# Editing a nanobody against a molybdopterin synthase subunit

The target is the molybdopterin synthase sulfur carrier subunit from Gammaproteobacteria.

Target sequence: MKANQIHIRFFASLREAVGCAELVQPLSEACQAADLLTMLANRKELAAVDFAERNLLVAINQQLAGWQDWVTPGDEVAFFPPVTGG

Starting nanobody, numbered sequentially: QVQLQESGGGLVQAGGSLRLSCATSTHTLSFNAMAWFRQAPGKEREFVAVLRPRVNIADYANSVKNRFTISRDNAKNTVYLQMNSLKPEDTAVYYCAALDRPARADRPENYGNWGQGTQVTVSS

Predicted complex (target, then binder):
């Protein structure tokens, strides 16, 4: 399908700040995970979320990934903060 | 048109440090990425470091990891490159660049906004 997309999931305190557990991001060609998060940060409905102040991690298709790893249309991508110790 | 101006280059002994500055004519948060590239004589322009301001995520070329740090001062619309433990092979013209569209940030051909460059020379 030419109209490709990425399924995005948010966890923990990021999910609370974003206000939803998941959303769909249109993506017609591959990009790096850091670029994907930048696209999300540009969305008007997420304007109140300060992604820059958070120390986020990313998983691509349920595997922990790096910010320079490739995301392709059809992937599931999760963003979440690191586990906070007591 | 975005204007970028590098400063802070110069001559330094191996093992020394320099901090490069890149002042922009617009807010750094308006860019998908701000990056440093460098070009030595007879070589192609190569990626050094990138910062994605809206998400505060940085990345570095392997040759400079743990020696160079990219940072920003949003109040001054300025991006910095702190260069420590400099080596003669770091000798190059260093360019600041800004990316204003979704694309790979480590490729110089994706950047439409460039400074004029500042020379860094590391003597042995």
């Amino acid at each position: 399908m030419k109209a490709n997309q990425i399924h995005i999931r948010f966890f923990a305190s990021l999910r609370e700040a974003v206000g939803c557990a998941e959303l769909v991001q249109p993506l017609s060609e591959a990009c790096q995970a850091a670029d994907l998060l930048t696209m999300l940060a540009n969305r008007k409905e997420l304007a109140a979320v300060d992604f820059a102040e958070r120390n986020l991690l990313v998983a691509i298709n349920q595997q922990l990934a790096g910010w320079q790893d490739w995301v392709t249309p059809g992937d599931e991508v999760a963003f979440f903060p690191p586990v906070t110790g007591g | 048109q975005v204007q970028l101006q590098e400063s802070g280059g110069g001559l330094v002994q191996a093992g020394g440090s320099l901090r490069l500055s890149c002042a922009t004519s617009t807010h750094t948060l308006s860019f998908n990425a701000m990056a440093w590239f460098r070009q030595a004589p007879g070589k192609e322009r190569e990626f050094v470091a990138v910062l994605r301001p809206r998400v505060n995520i940085a990345d570095y070329a392997n040759s400079v990891k743990n020696r160079f740090t990219i940072s920003r001062d949003n109040a001054k619309n300025t991006v910095y490159l702190q260069m420590n433990s400099l080596k003669p092979e770091d000798t190059a013209v260093y360019y600041c660049a800004a990316l204003d569209r979704p694309a790979r940030a480590d490729r110089p051909e994706n950047y439409g906004n460039w400074g004029q460059g500042t020379q860094v020379t590391v003597s042995s």

All structures and binding outcomes here come from prediction, not measurement.

## Design 1

The binder takes leucine in place of Asn32, valine in place of Asn56, threonine in place of Asp59 and phenylalanine in place of Pro102. The old residues touch target Thr38, Ala52, Gln68 and, faintly, Met39, respectively. In silico, affinity declines sharply relative to the starting design, which remains the running best. No reliable pose emerges to explain why.

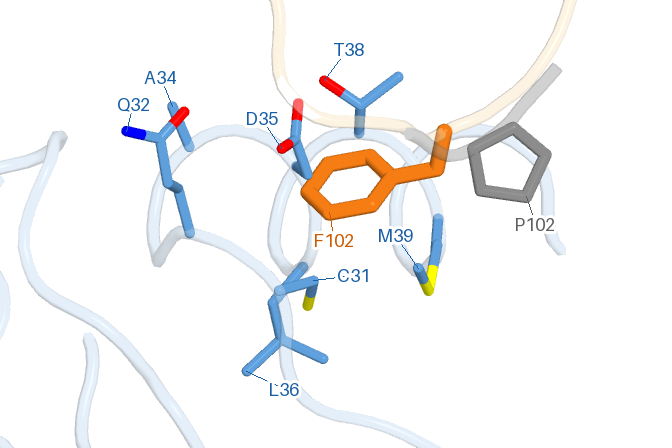
Phenylalanine in place of Pro102, overlaid on the earlier pose near target Asp35 and Met39, with the old side chain gray, the new orange and the target blue. Only one of the repeated predictions is pictured each time, with dashes for its possible hydrogen bonds; the description keeps to bonds found in a majority of the models.

## Design 2

The edits are tyrosine in place of Arg52, glycine in place of Asn56, and alanine in place of Arg54 and Arg104. In CDR2, Arg52 hydrogen-bonds to target Gln32 and forms a salt bridge with Asp35, Arg54 hydrogen-bonds to target Asn42, and Asn56 touches target Ala52. In CDR3, Arg104 lies against target Trp70. With these edits, predicted affinity falls steeply. The pose is uncertain, but removing so many polar groups together may be costly.

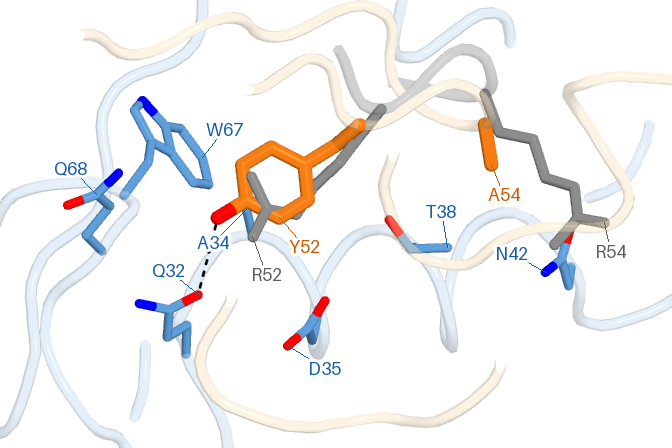
Tyrosine 52 and alanine 54 with target Gln32, Asp35 and Asn42.

## Design 3

The binder takes tryptophan in place of Arg52, lysine in place of Arg54, glutamate in place of Asp59 and valine in place of Ala105. The arginines bond to target Gln32, Asp35 and Asn42, Asp59 touches target Gln68, and Ala105 grazes target Gln32. This variant is predicted to bind better and becomes the running best.

Trp52 packs against target Ala34 and Trp67 while hydrogen-bonding to Asp35. Its indole offers both a broad nonpolar face and an NH donor, which may suit this mixed surface. Lys54 lies against target Thr38 and Ala41, Glu59 against Trp67 and Gln68, and Val105 against Gln68. Binder Asn32 and the Ala103 backbone gain hydrogen bonds to target Asp35 and Gln32, respectively.

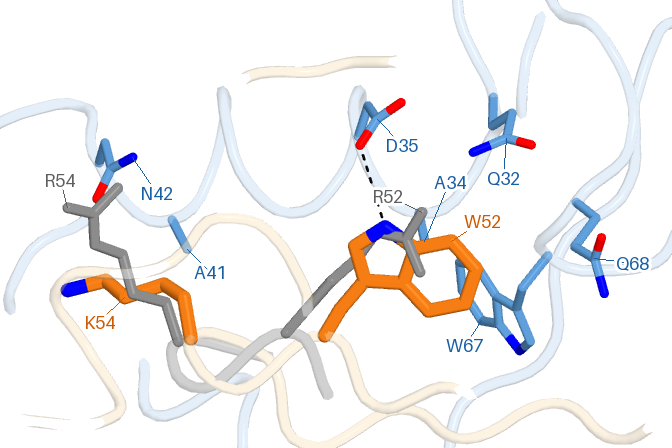
Tryptophan 52 and lysine 54 with target Asp35, Ala41 and Trp67.

## Design 4

Tyrosine goes in place of both Val55, which touches target Leu37, and Pro102, which now rests on target Asp35. Computed affinity drops far below the running best. No dependable pose results; the rings may be too bulky for these sites.

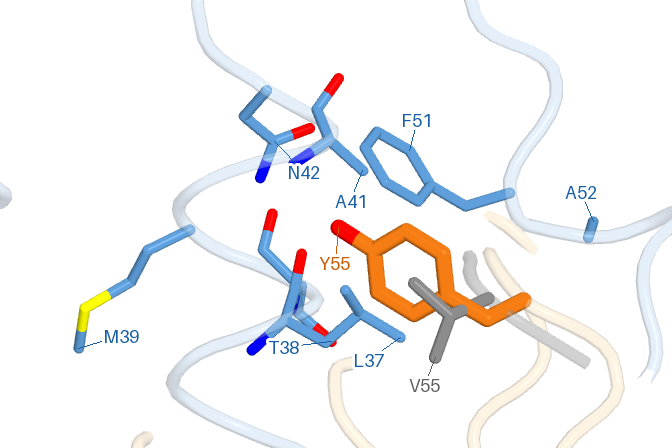
Tyrosine 55 overlaid on the earlier pose near target Leu37 and Phe51.

## Design 5

The edits are methionine in place of Asn56, which now hydrogen-bonds to the backbone of target Ala52, and valine in place of Arg104, which touches target Trp70. With them, predicted affinity falls. Both new residues keep the packing, but methionine cannot make that bond, and binder Ala103 loses its bond to target Gln32. Either loss could contribute.

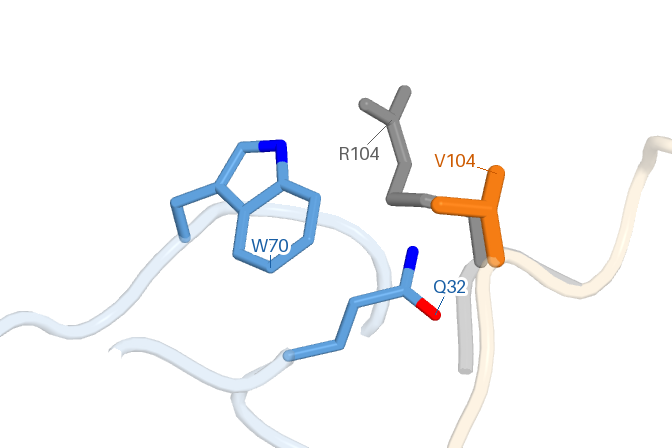
Valine 104 with target Gln32 and Trp70.

## Design 6

The binder takes arginine in place of Lys54, serine in place of Ala103, glycine in place of Arg104 and alanine in place of Val105. The old residues contact target Thr38 and Ala41, Gln32, Trp70, and Gln68, respectively. The modelled interface binds much worse. The pose shifts, Arg54 turns to target Asn42, and Gly104 hardly reaches target Trp70. Trimming CDR3 probably sacrifices useful packing.

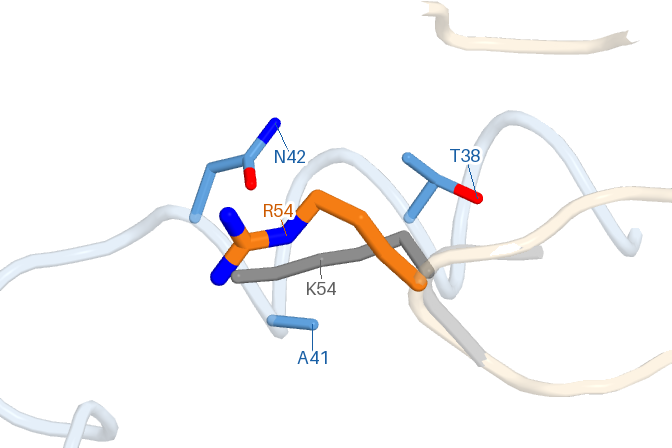
Arginine 54 with target Thr38, Ala41 and Asn42.

## Design 7

The edits are histidine in place of Asn32, which hydrogen-bonds to target Asp35, and glutamine in place of Glu59, which touches target Trp67 and Gln68. In silico, affinity declines steeply. Both replacements keep those contacts, yet binder Asn56 and Ala103 lose hydrogen bonds and Pro102 loses its packing, suggesting that the loops sit less snugly.

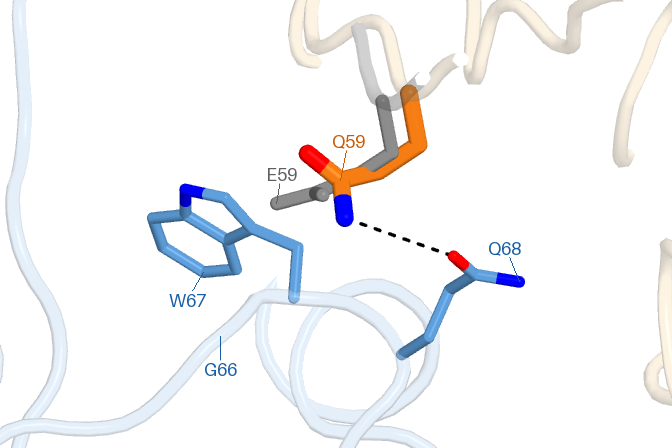
Glutamine 59 with target Trp67 and Gln68.

## Design 8

Glycine goes in place of Pro102, which rests on target Asp35, and glutamine in place of Val105, which touches target Gln68. Predicted affinity falls sharply. Gln105 hydrogen-bonds to target Gln32, but Gly102 makes no lasting contact, and binder Asn56 and Ala103 lose their bonds. Exchanging rigid proline for flexible glycine may loosen CDR3.

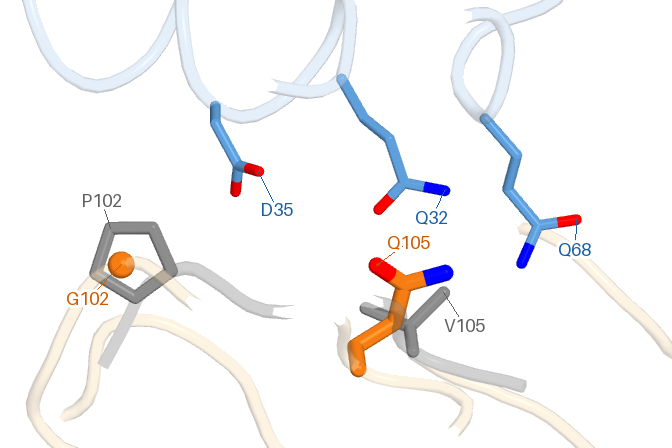
Glutamine 105 and glycine 102 with target Gln32, Asp35 and Gln68.

## Design 9

The binder takes glutamine in place of Lys54, asparagine in place of Val55 and Pro102, and histidine in place of Arg104. The old residues pack against target Thr38 and Ala41, Leu37, Asp35, and Trp70, respectively. The variant is expected to bind far worse. Its pose is unresolved, though asparagine seems a poor partner for the target's nonpolar Leu37.

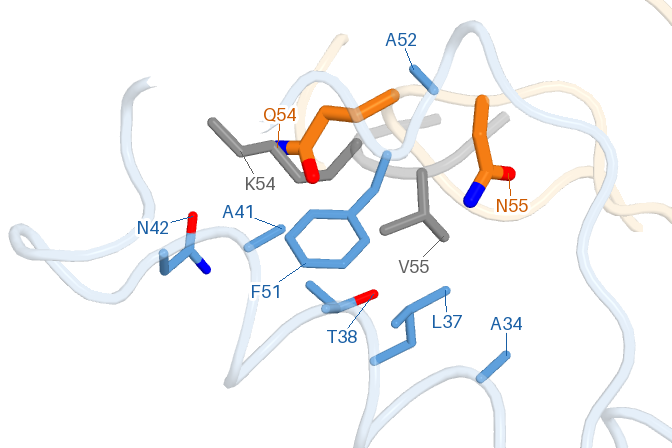
Asparagine 55 and glutamine 54 overlaid on the earlier pose near target Leu37 and Ala41.

## Design 10

The edits are isoleucine in place of Thr28, a CDR1 residue without steady target contact, and alanine in place of Arg104, which touches target Trp70. Computed affinity improves over the running best, and both edits carry forward.

Ala104 still packs against target Trp70, suggesting that a methyl group suffices. The backbone hydrogen bond to target Gln32 passes from binder Ala103 to Val105. Ile28 stays off the interface, so contacts reveal no role for it.

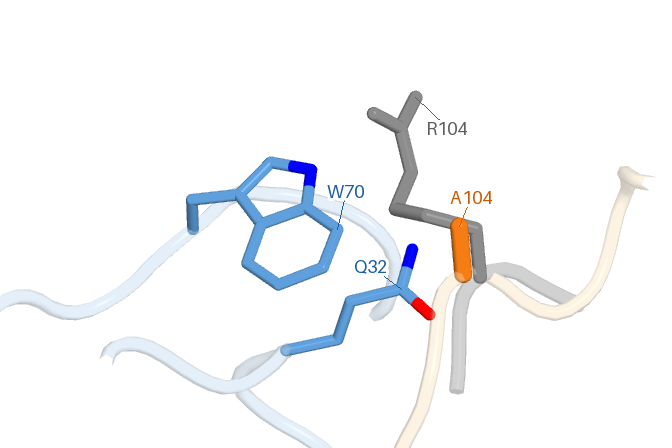
Alanine 104 with target Gln32 and Trp70.

## Design 11

The binder takes leucine in place of Phe31, lysine in place of Asn56, and aspartate in place of Glu59 and Gly112. Asn56 touches target Ala52, Glu59 touches target Trp67 and Gln68, and the other two have no steady partner. Predicted affinity rises, making this the running best.

Lys56 keeps the packing and adds a salt bridge to target Glu53, while the shorter Asp59 hydrogen-bonds to target Gln68. These pairings plausibly explain the gain, although indirect effects of Leu31 and Asp112 remain possible.

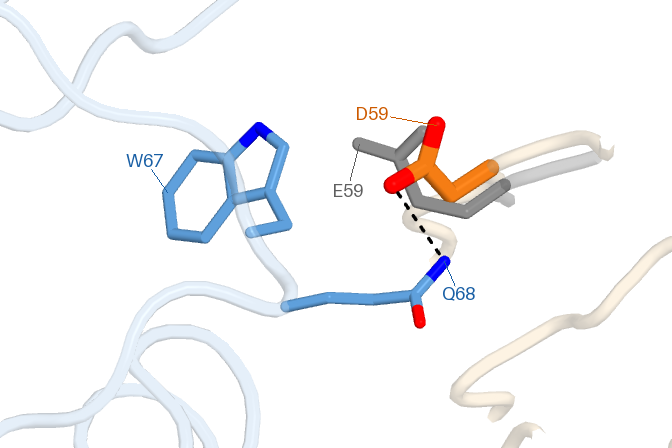
Aspartate 59 with target Trp67 and Gln68.

## Design 12

Histidine goes in place of Lys54, which lies against target Thr38 and Ala41, and tryptophan in place of Ala104, which touches target Trp70. The variant is predicted to bind much worse. No trustworthy pose appears; rigid rings may fit poorly where a flexible chain and a methyl group sat.

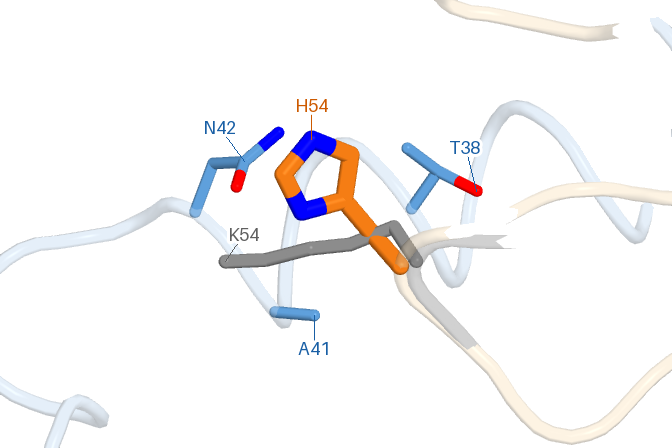
Histidine 54 with target Thr38, Ala41 and Asn42.

## Design 13

The edits are tyrosine in place of Trp52, leucine in place of Lys54, glycine in place of Lys56 and alanine in place of Asp112. The first three engage the target around Asp35 and Trp67, Thr38, and Glu53, respectively; Asp112 has no steady partner. In silico, affinity declines sharply. Tyr52 keeps only target Ala34, Leu54 keeps only target Ala41, and the salt bridge disappears. CDR2 probably loses too much of its hold.

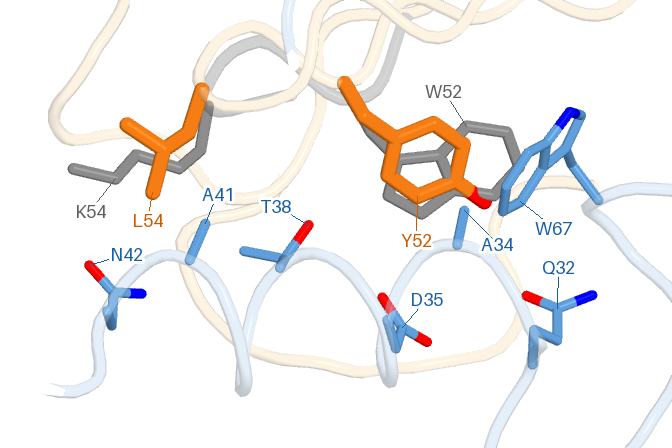
Tyrosine 52 and leucine 54 with target Ala34, Asp35 and Ala41.

## Design 14

The binder takes aspartate in place of Asn32, arginine in place of Lys54, glutamate in place of Asp59 and threonine in place of Ala103. Asn32 and Asp59 hydrogen-bond to target Asp35 and Gln68, Lys54 touches target Thr38 and Ala41, and Ala103 skims the surface. Predicted affinity falls steeply. Arg54 and Glu59 retain target contacts, but Asp32 puts a negative charge beside target Asp35, making repulsion a likely contributor.

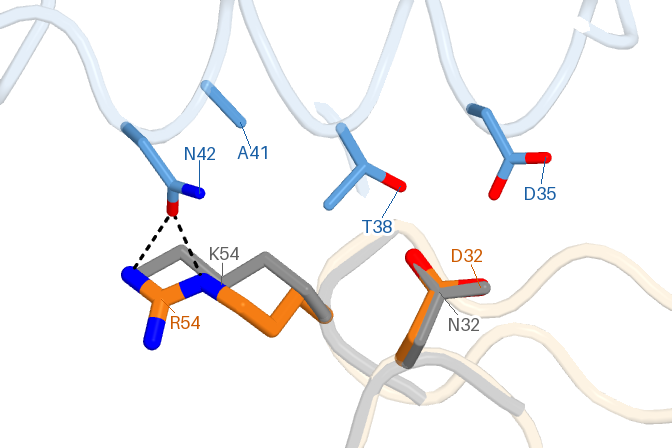
Arginine 54 and aspartate 32 with target Asp35, Thr38 and Asn42.

## Design 15

Glutamine goes in place of both Asp59, which hydrogen-bonds to target Gln68, and Val105, which packs against that residue and bonds to target Gln32. The modelled interface binds far worse. Both hydrogen bonds vanish, Gln105 only brushes the target, and binder Trp52 loses target Trp67. The longer side chains may disturb a close fit.

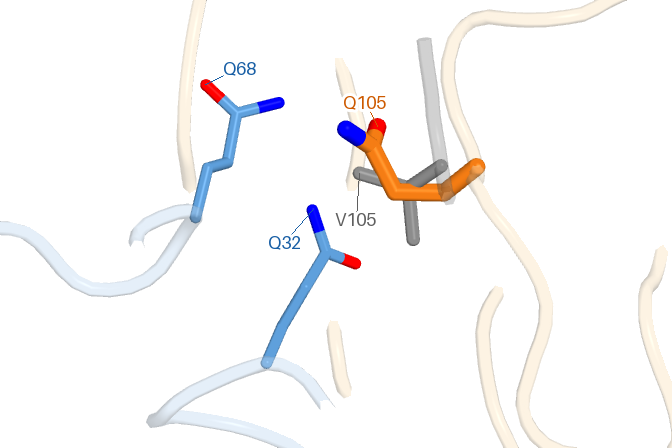
Glutamine 105 with target Gln32 and Gln68.

## Design 16

The edits are arginine in place of Lys54, which touches target Thr38 and Ala41, and phenylalanine in place of Asp106, which grazes target Gln68. Computed affinity drops far below the running best. Without a reliable pose, the cause stays open.

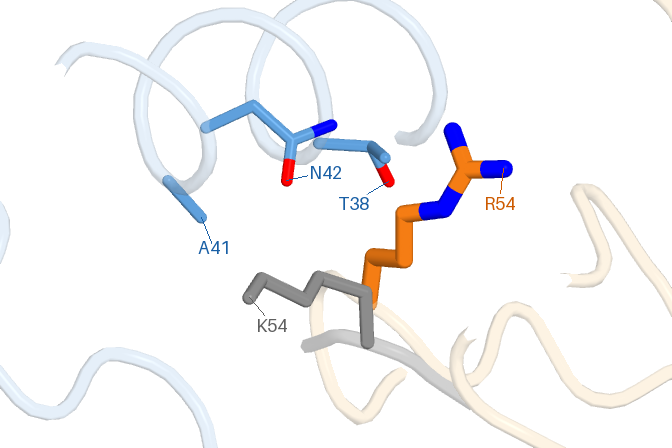
Arginine 54 overlaid on the earlier pose near target Thr38 and Asn42.

## Design 17

The binder takes phenylalanine in place of Leu31, tyrosine in place of Trp52, arginine in place of Lys54 and glycine in place of Lys56. Leu31 lies off the interface, while the others engage the target around Asp35 and Trp67, Thr38, and Glu53, respectively. Predicted affinity falls sharply. The pose is uncertain, but the CDR2 losses of design 13 may recur.

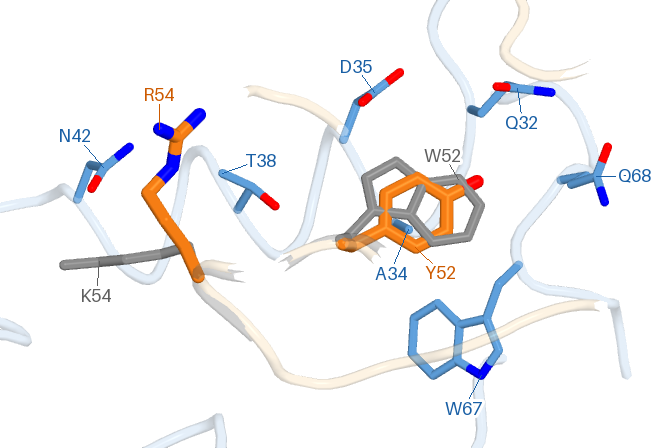
Tyrosine 52 and arginine 54 overlaid on the earlier pose near target Asp35, Thr38 and Trp67.

## What the predictions favor

Design 11 is the overall best, combining the edits of designs 3, 10 and 11. It has a confidently modelled interface and is predicted to bind far better than the start.

Final sequence: QVQLQESGGGLVQAGGSLRLSCATSTHILSLNAMAWFRQAPGKEREFVAVLWPKVKIADYANSVKNRFTISRDNAKNTVYLQMNSLKPEDTAVYYCAALDRPAAVDRPENYDNWGQGTQVTVSS

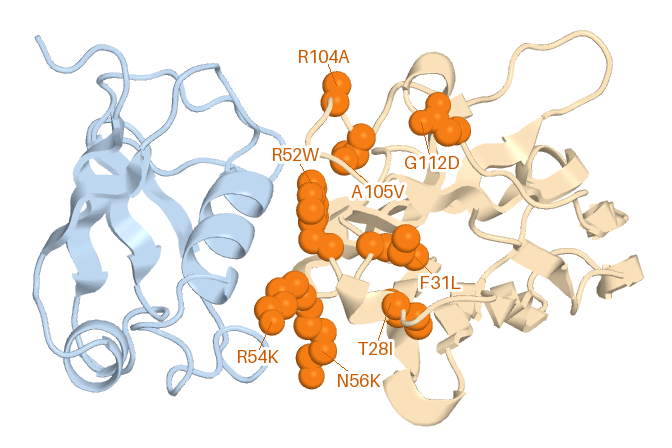
The final complex, with the target pale blue, the binder pale orange and side chains that differ from the start as orange spheres.

Because edits always come in groups, each preference is an inference. In CDR2, the predictions favor tryptophan at 52, covering target Ala34 and Trp67 while bonding to Asp35. They also favor lysine at 54 along target Thr38 and Ala41, compact nonpolar residues at 55 and 57 against target Leu37 and Trp67, lysine at 56 opposite target Glu53, and aspartate at 59 bonding to target Gln68. Elsewhere, neutral Asn32 and rigid Pro102 meet target Asp35, small Ala104 meets target Trp70, and Val105 packs against target Gln68 while its backbone bonds to Gln32.

They disfavor negative charge beside target Asp35, tyrosine at 52, glutamine at 59 or 105, aromatic rings at 55, 102 or 104, and glycine at the contact positions tried.